The target is phosphoheptose isomerase 2 from Campylobacter jejuni subsp. jejuni serotype O:2. The site combines the exposed face of a helix near its N-terminus with a neighbouring group of polar loops.

Target sequence: MENLNSYIKGHFADSILVKEQILKDENLITLIKNASLEVIKAYKNGNKTLLAGNGGSAADAQHIAGEFVSRFYFDRPGIASIALTTDTSILTAIGNDYGYENLFARQVQAQGVKGDVFIGISTSGNSKNILKALEFCKQKEIISIGLSGASGGAMNELCDYCIKVPSTCTPRIQEAHILIGHIICAIVEEELFGKGFSCKQ

Starting minibinder, 93 residues: GSSSFKEWTPAEAAEFSALLDRLKALRLRRDALIAEEYAATGKLNDEAGYILDDPYGDDSGLSPDLKAVRAEYLAVYRKARDMILKMYDDDDQ

On the target helix, A13, I16 and L17 form a hydrophobic patch bordered by K9, D14, E20, Q21 and K24, and binder helices 1 and 3 lie against it. The middle of the binder faces the target loops carrying S124, N126, A150, S151 and P166 to T168. All structures and binding verdicts here are predictions, untested by experiment.

The first mutant is D90->P, at a binder loop position with no steady target contact. Predicted binding is essentially unchanged, so the parent sequence stays. The proline finds no lasting partner either, and a new salt bridge from binder D89 to target K9 brings no evident benefit.

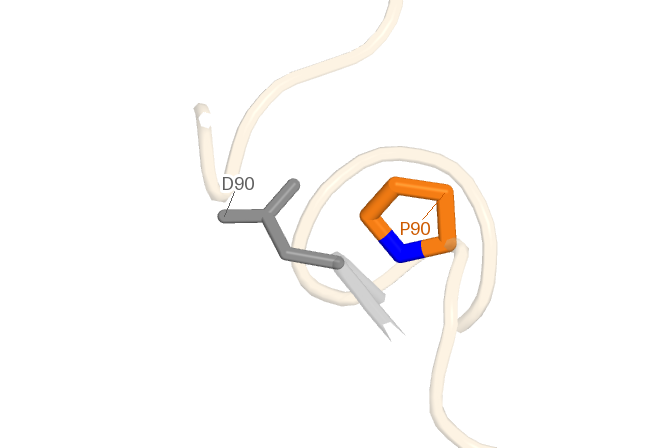
D90->P, with the old binder overlaid on the new pose, the old side chain gray and the new one orange; target residues, blue in other close-ups, are too distant to appear. Each close-up shows one of several predicted models, with close polar atoms joined by dashes; some don't hold up in repeat predictions, and the text doesn't count them.

R27->N + L44->Y + Y50->Q replaces an arginine that hydrogen-bonds to target Q21 and rests on P166, a leucine without steady contact, and a tyrosine grazing target T168. The score is about level, and the mutant is set aside. N27 keeps only faint contacts, but Y44 reaches target N126, S151 and G153, and the Q50 backbone bonds to T168. Gains on the loops may offset the lost arginine.

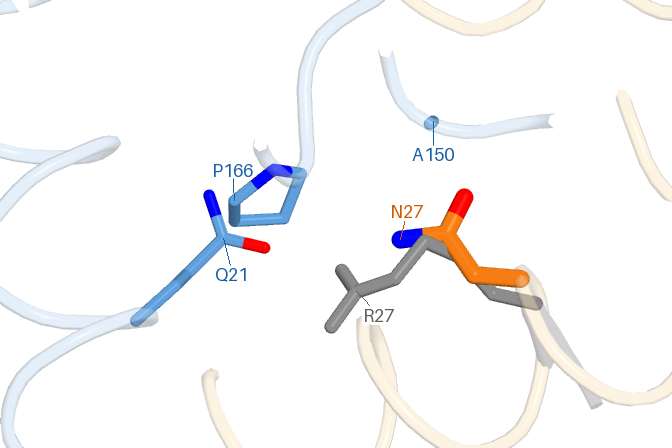
R27->N beside target Q21, A150 and P166.

In K24->N + A80->W + I84->M, the original lysine pairs with target D25, the alanine sits on L17, and the isoleucine covers A13, I16 and L17. The mutant is predicted to bind far worse and cannot be placed reliably. Tryptophan may be too bulky for the alanine's space, though any of the three changes could contribute.

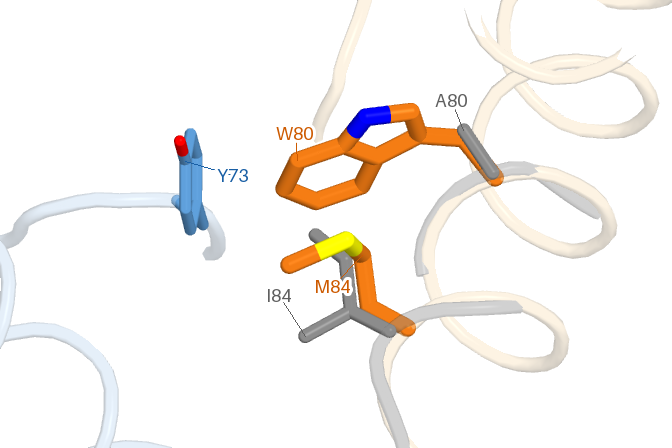
I84->M and A80->W with target Y73, the old binder overlaid on the new pose.

Of the residues changed in S3->H + F16->Y + L52->Y, only F16 engages the target, at L17 and E20. The combination is predicted to weaken binding. Y16 keeps both contacts and adds a hydrogen bond to E20, while Y52 brushes target T168, so the contacts leave the loss unexplained.

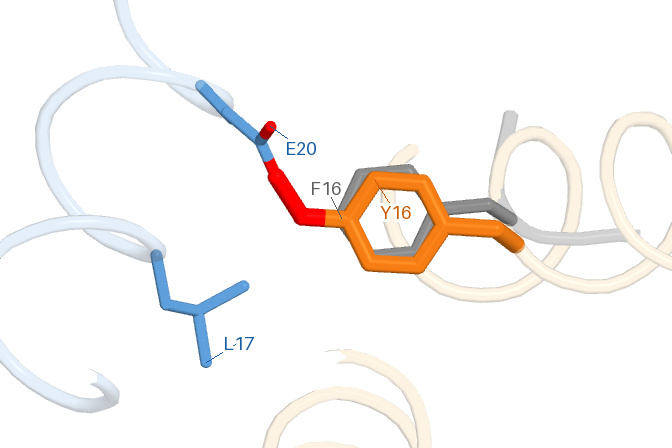
F16->Y against target L17 and E20.

I34->V + D46->E + Y50->Q alters two residues without steady contacts and the tyrosine that grazes target T168. It is slightly superior by the score and becomes the parent sequence. V34 stays clear of the target, E46 just reaches N126, and Q50 skims S124, N126 and T168. Flexible polar side chains plausibly suit these loops, but no single mutation can be credited.

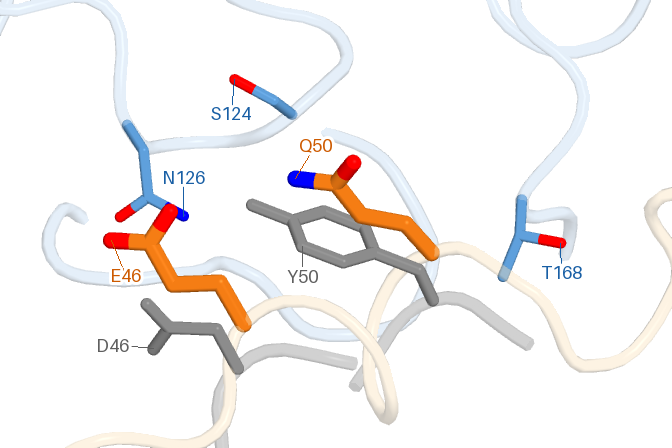
Y50->Q and D46->E near target S124, N126 and T168.

Next, F16->N + K24->Y + A80->V changes the ring lying on target L17 and E20, the lysine paired with D25, and the alanine against L17. This is predicted to impair binding severely, and no dependable pose emerges. Lost hydrophobic cover, a lost charge pair and crowding by valine are all possible causes.

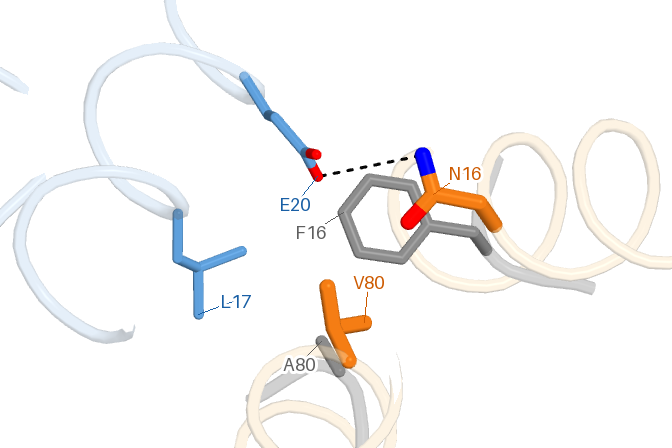
F16->N and A80->V with target L17 and E20.

L23->T + R81->H + I84->W replaces a leucine grazing target Q21, an arginine that bonds to the G10 backbone and pairs with D14, and the isoleucine on the hydrophobic patch. By the score it is far inferior, and its placement is uncertain. Histidine, shorter and mostly neutral, probably cannot keep the salt bridge, and tryptophan may overfill the patch.

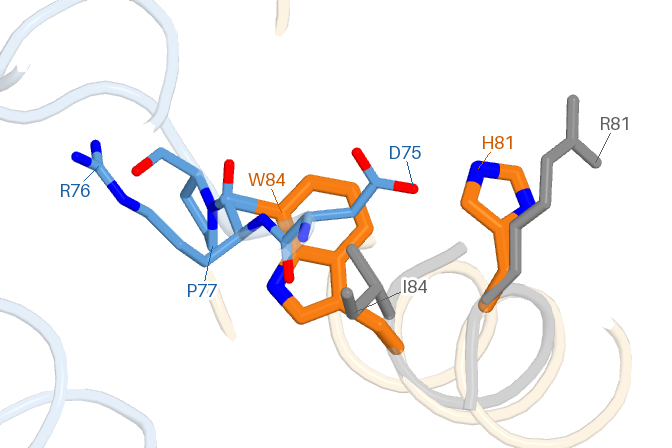
I84->W and R81->H with target D75, R76 and P77, the old binder overlaid on the new pose.

With R30->M + G49->A + Y77->R, the old arginine rests on target S151, the glycine skims S151 and T168, and the tyrosine bonds to D14 while leaning on L17. Binding is predicted to weaken. The A49 backbone bonds to target T168, but M30 loses S151 and R77 keeps only L17. The salt bridge from binder K24 to target D25 also goes, suggesting a poorer fit along the target helix.

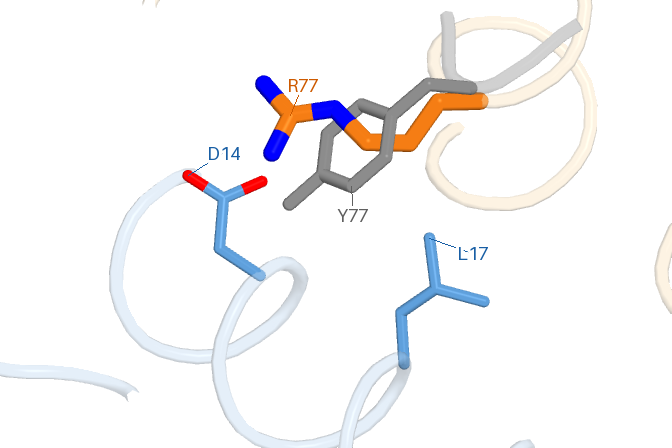
Y77->R beside target D14 and L17.

L85->I reshapes a side chain lying against target K9 and A13. It makes no appreciable difference to predicted binding and is not kept. I85 retains only A13 while binder L52 picks up target T168, so this edge seems to have some latitude.

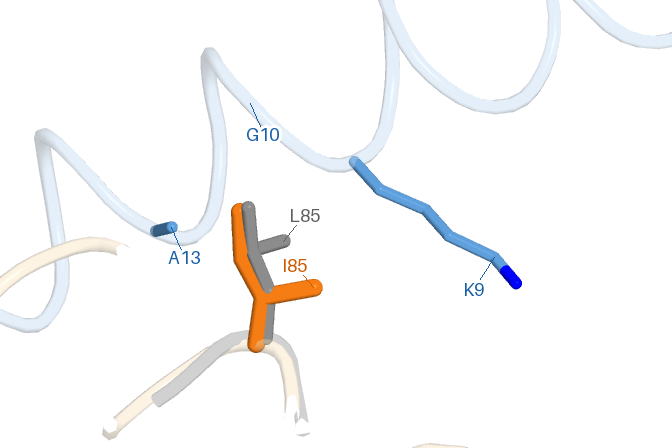
L85->I near target K9, G10 and A13.

R30->V + G49->Q + D53->L changes the arginine on target S151, the glycine beside it, and an aspartate hydrogen-bonded to S167 and T168. The mutant is predicted to bind better and becomes the parent sequence. V30 has no steady contact, Q49 takes over the packing against S151, and L53 keeps just a backbone bond to T168. Burying a carboxylate against uncharged loop residues may have cost more than its hydrogen bonds returned.

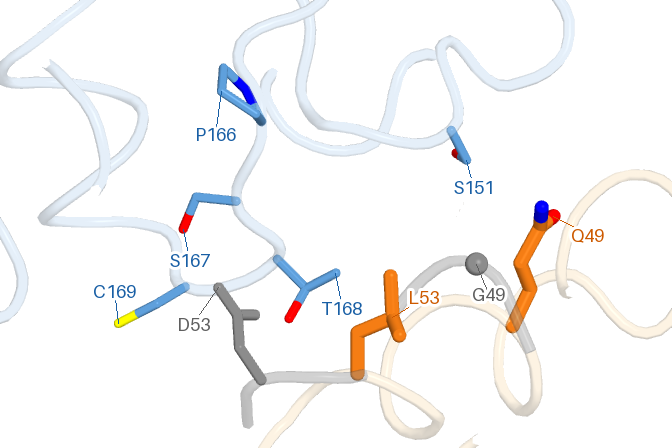
D53->L and G49->Q with target S151 and P166 to C169.

R27->M + Q49->A + Y56->K replaces the arginine on target Q21 and P166, the glutamine on S151, and a tyrosine without steady contact. The score hardly moves, and the parent sequence stands. M27 still rests on P166 and A49 only brushes the loops, so neither the Q21 bond nor the glutamine looks essential.

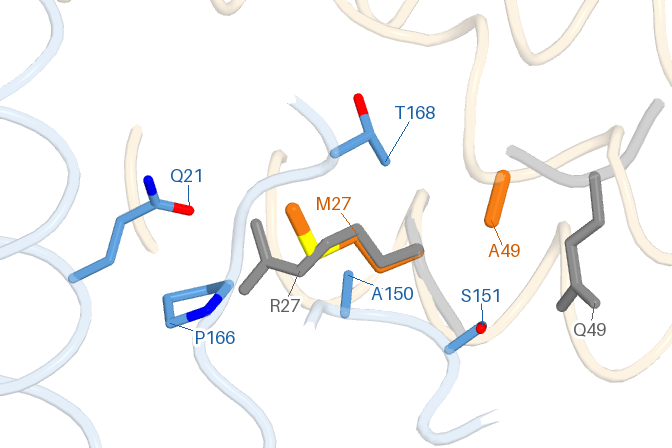
R27->M and Q49->A near target Q21, S151, P166 and T168.

L53->D alone puts aspartate back where leucine makes a backbone bond to target T168. The mutation is predicted to impair binding. D53 packs against S167 and T168 and bonds to both the side chain and backbone of T168, yet these richer contacts do not pay. That fits a cost for stripping water from the charge, and points to leucine as a contributor to the earlier gain.

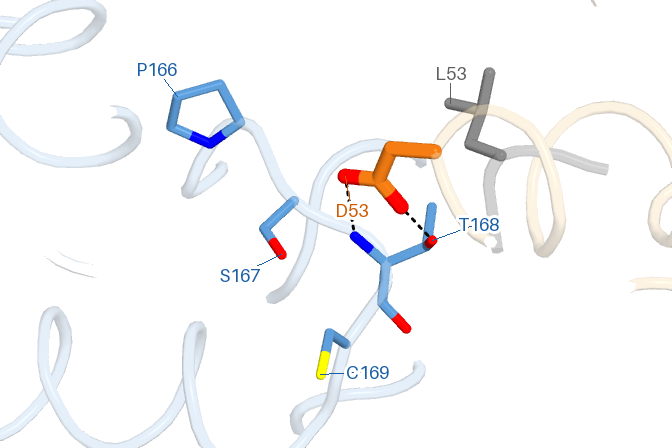
L53->D against target P166 to C169.

L28->E + L44->Y + D90->P involves three positions with no steady target contact. Predicted binding stays about the same, and none is carried forward. Y44 bonds to the target G153 backbone and binder D31 pairs with target K164, but the salt bridge to D25 and the L53 bond to T168 disappear, perhaps an even trade.

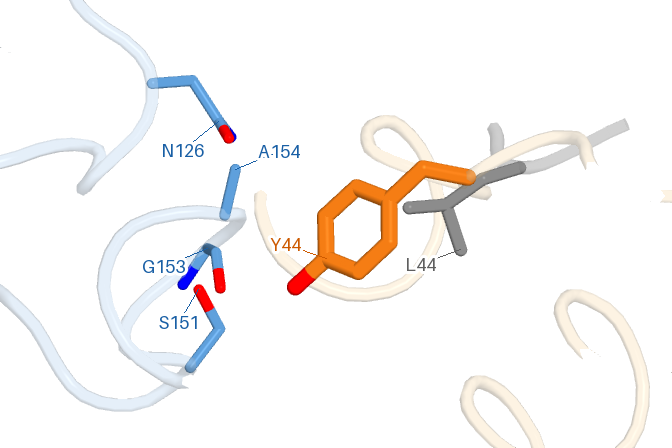
L44->Y near target N126, S151, G153 and A154.

L20->N changes a leucine nestled against target E20 and K24. This single mutation is predicted to weaken binding drastically, leaving no trustworthy pose. Although both target residues end in charges, their stems are hydrocarbon, and they probably need a nonpolar partner here.

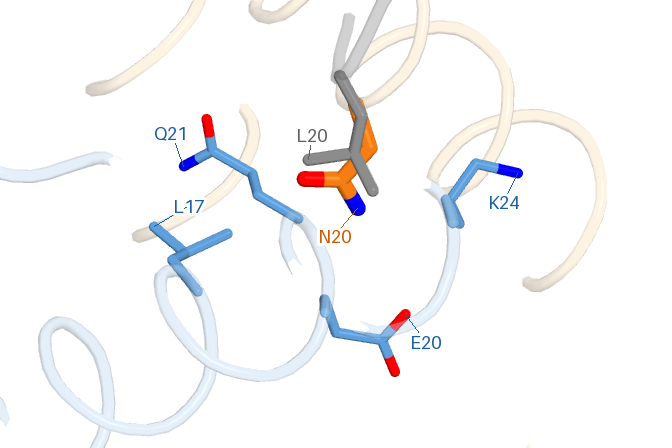
L20->N with target L17, E20, Q21 and K24.

R27->N + L53->D + A75->E alters the arginine on target Q21 and P166, the leucine at T168, and an alanine outside the interface. The result is inferior by the score. N27 merely grazes target A150, while D53 bonds to S167 and T168. Given its effect alone, the aspartate could account for the decline.

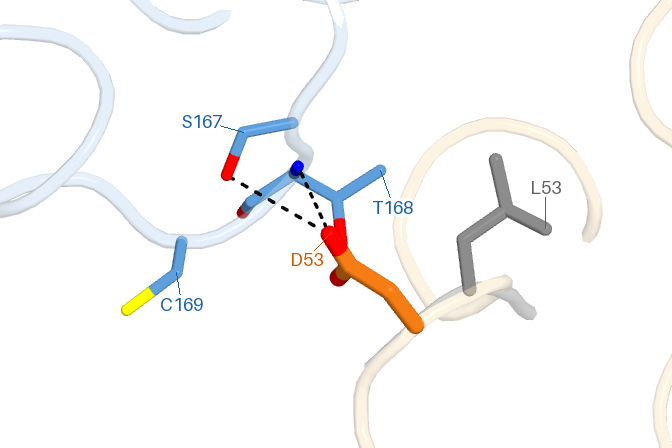
L53->D beside target S167, T168 and C169.

F16->A removes the ring lying on target L17 and E20. The mutant is predicted to bind worse. Alanine makes no steady contact, presumably because it is too short to cover this side of the patch.

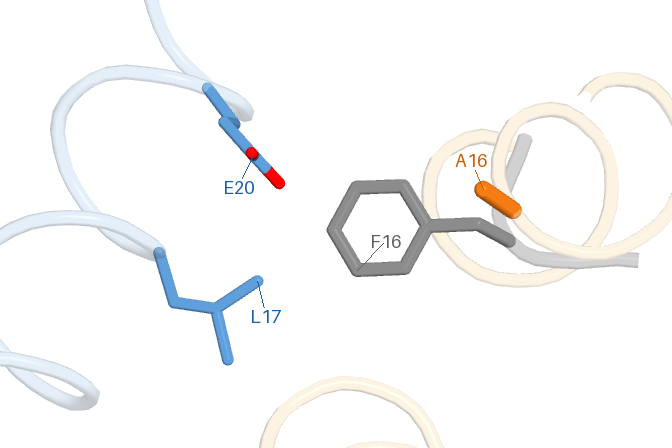
F16->A opposite target L17 and E20.

In K43->V + D54->N + Y77->K, the original lysine has no steady partner, the aspartate grazes target T168, and the tyrosine spans D14 and L17. Predicted binding is much worse, with no reliable placement. Losing the tyrosine's ring and hydroxyl is the likeliest cause, although that mutation is not isolated.

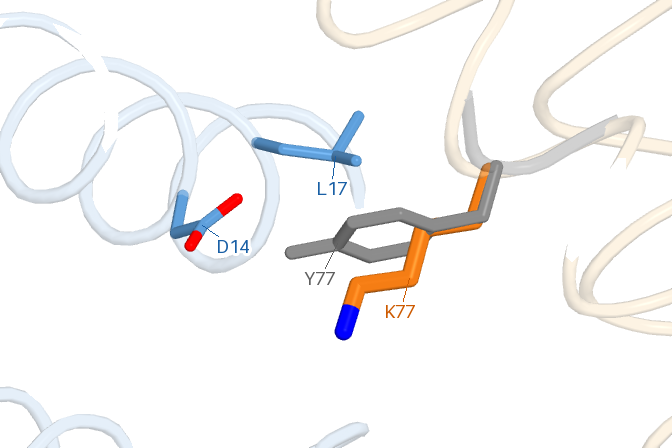
Y77->K with target D14 and L17.

Q50->Y + L53->D + Y77->R changes the glutamine resting on target S124, the leucine at T168, and the same tyrosine on D14 and L17. Together they are predicted to impair binding. Y50 and D53 add hydrogen bonds to the target loop around T168, and R77 forms a salt bridge with D14 but leaves L17. The aspartate may suffice to explain this, so the arginine's share is uncertain.

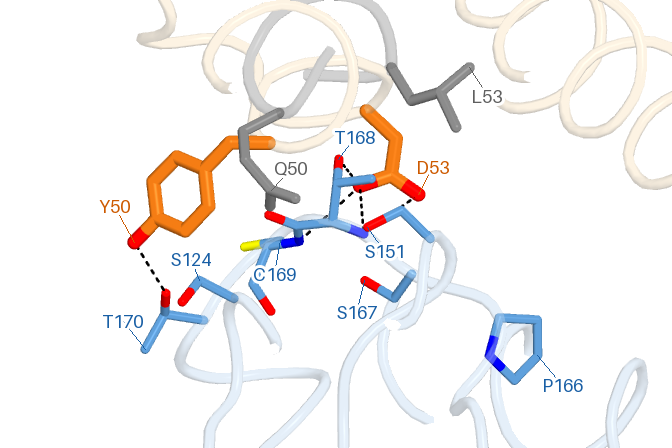
L53->D and Q50->Y near target S124, S151 and P166 to T170.

R81->K exchanges the arginine that bonds to the target G10 backbone and pairs with D14. It is predicted to improve binding slightly and is kept. K81 gives up the backbone bond, preserves the salt bridge and the packing against G10 and D14, and adds contact with A13. The slimmer lysine may settle more easily against the helix while supplying the same charge.

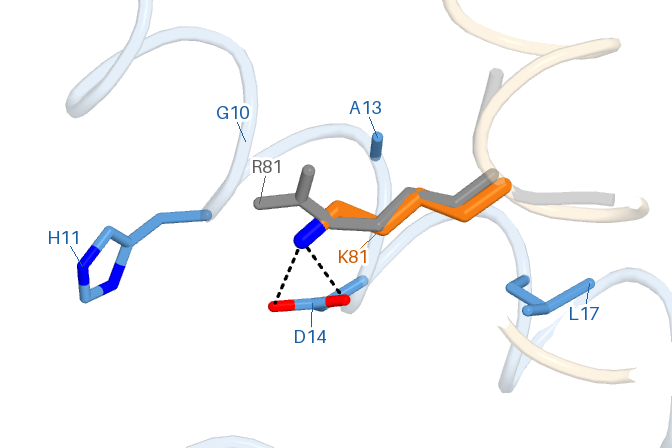
R81->K among target G10, A13, D14 and L17.

The best design carries R30->V + I34->V + D46->E + G49->Q + Y50->Q + D53->L + R81->K. It is predicted to bind far better than the start, with moderate confidence in the modelled interface.

Final sequence: GSSSFKEWTPAEAAEFSALLDRLKALRLRVDALVAEEYAATGKLNEEAQQILLDPYGDDSGLSPDLKAVRAEYLAVYRKAKDMILKMYDDDDQ

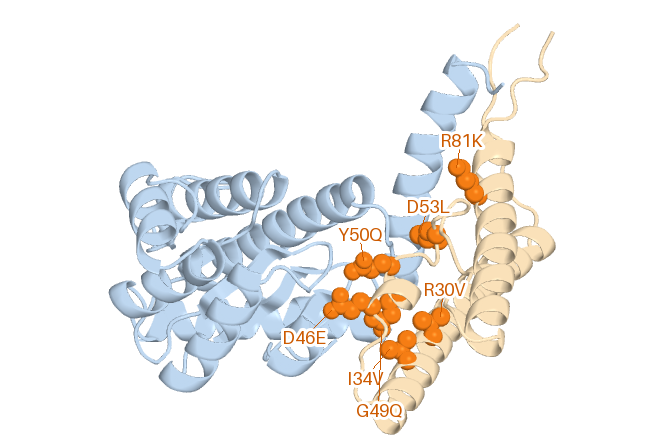
The final complex, with the target pale blue, the binder pale orange and side chains that differ from the start as orange spheres.

The predictions favor, above all, close nonpolar packing along the target helix. Single mutations support leucine at binder position 20, against target E20, Q21 and K24, and phenylalanine at 16, over L17 and E20. A small A80 and aliphatic I84 and L85 complete the cover, and Y77 offers a ring to target L17 and a hydroxyl to D14, though the evidence for 77, 80 and 84 comes only from combined mutations. Complementary charges surround this core: binder K81 with target D14, binder D21 with target K24, and binder K24 with target D25.

At the target loops, the predictions favor leucine over aspartate at binder position 53 and accommodate polar side chains at 46, 49 and 50, while position 27 appears tolerant. They argue against making the core polar or trimming it, and more tentatively against enlarging positions 80 and 84 or placing a basic residue at 77. Extra hydrogen bonds alone are a poor guide to predicted binding at this site.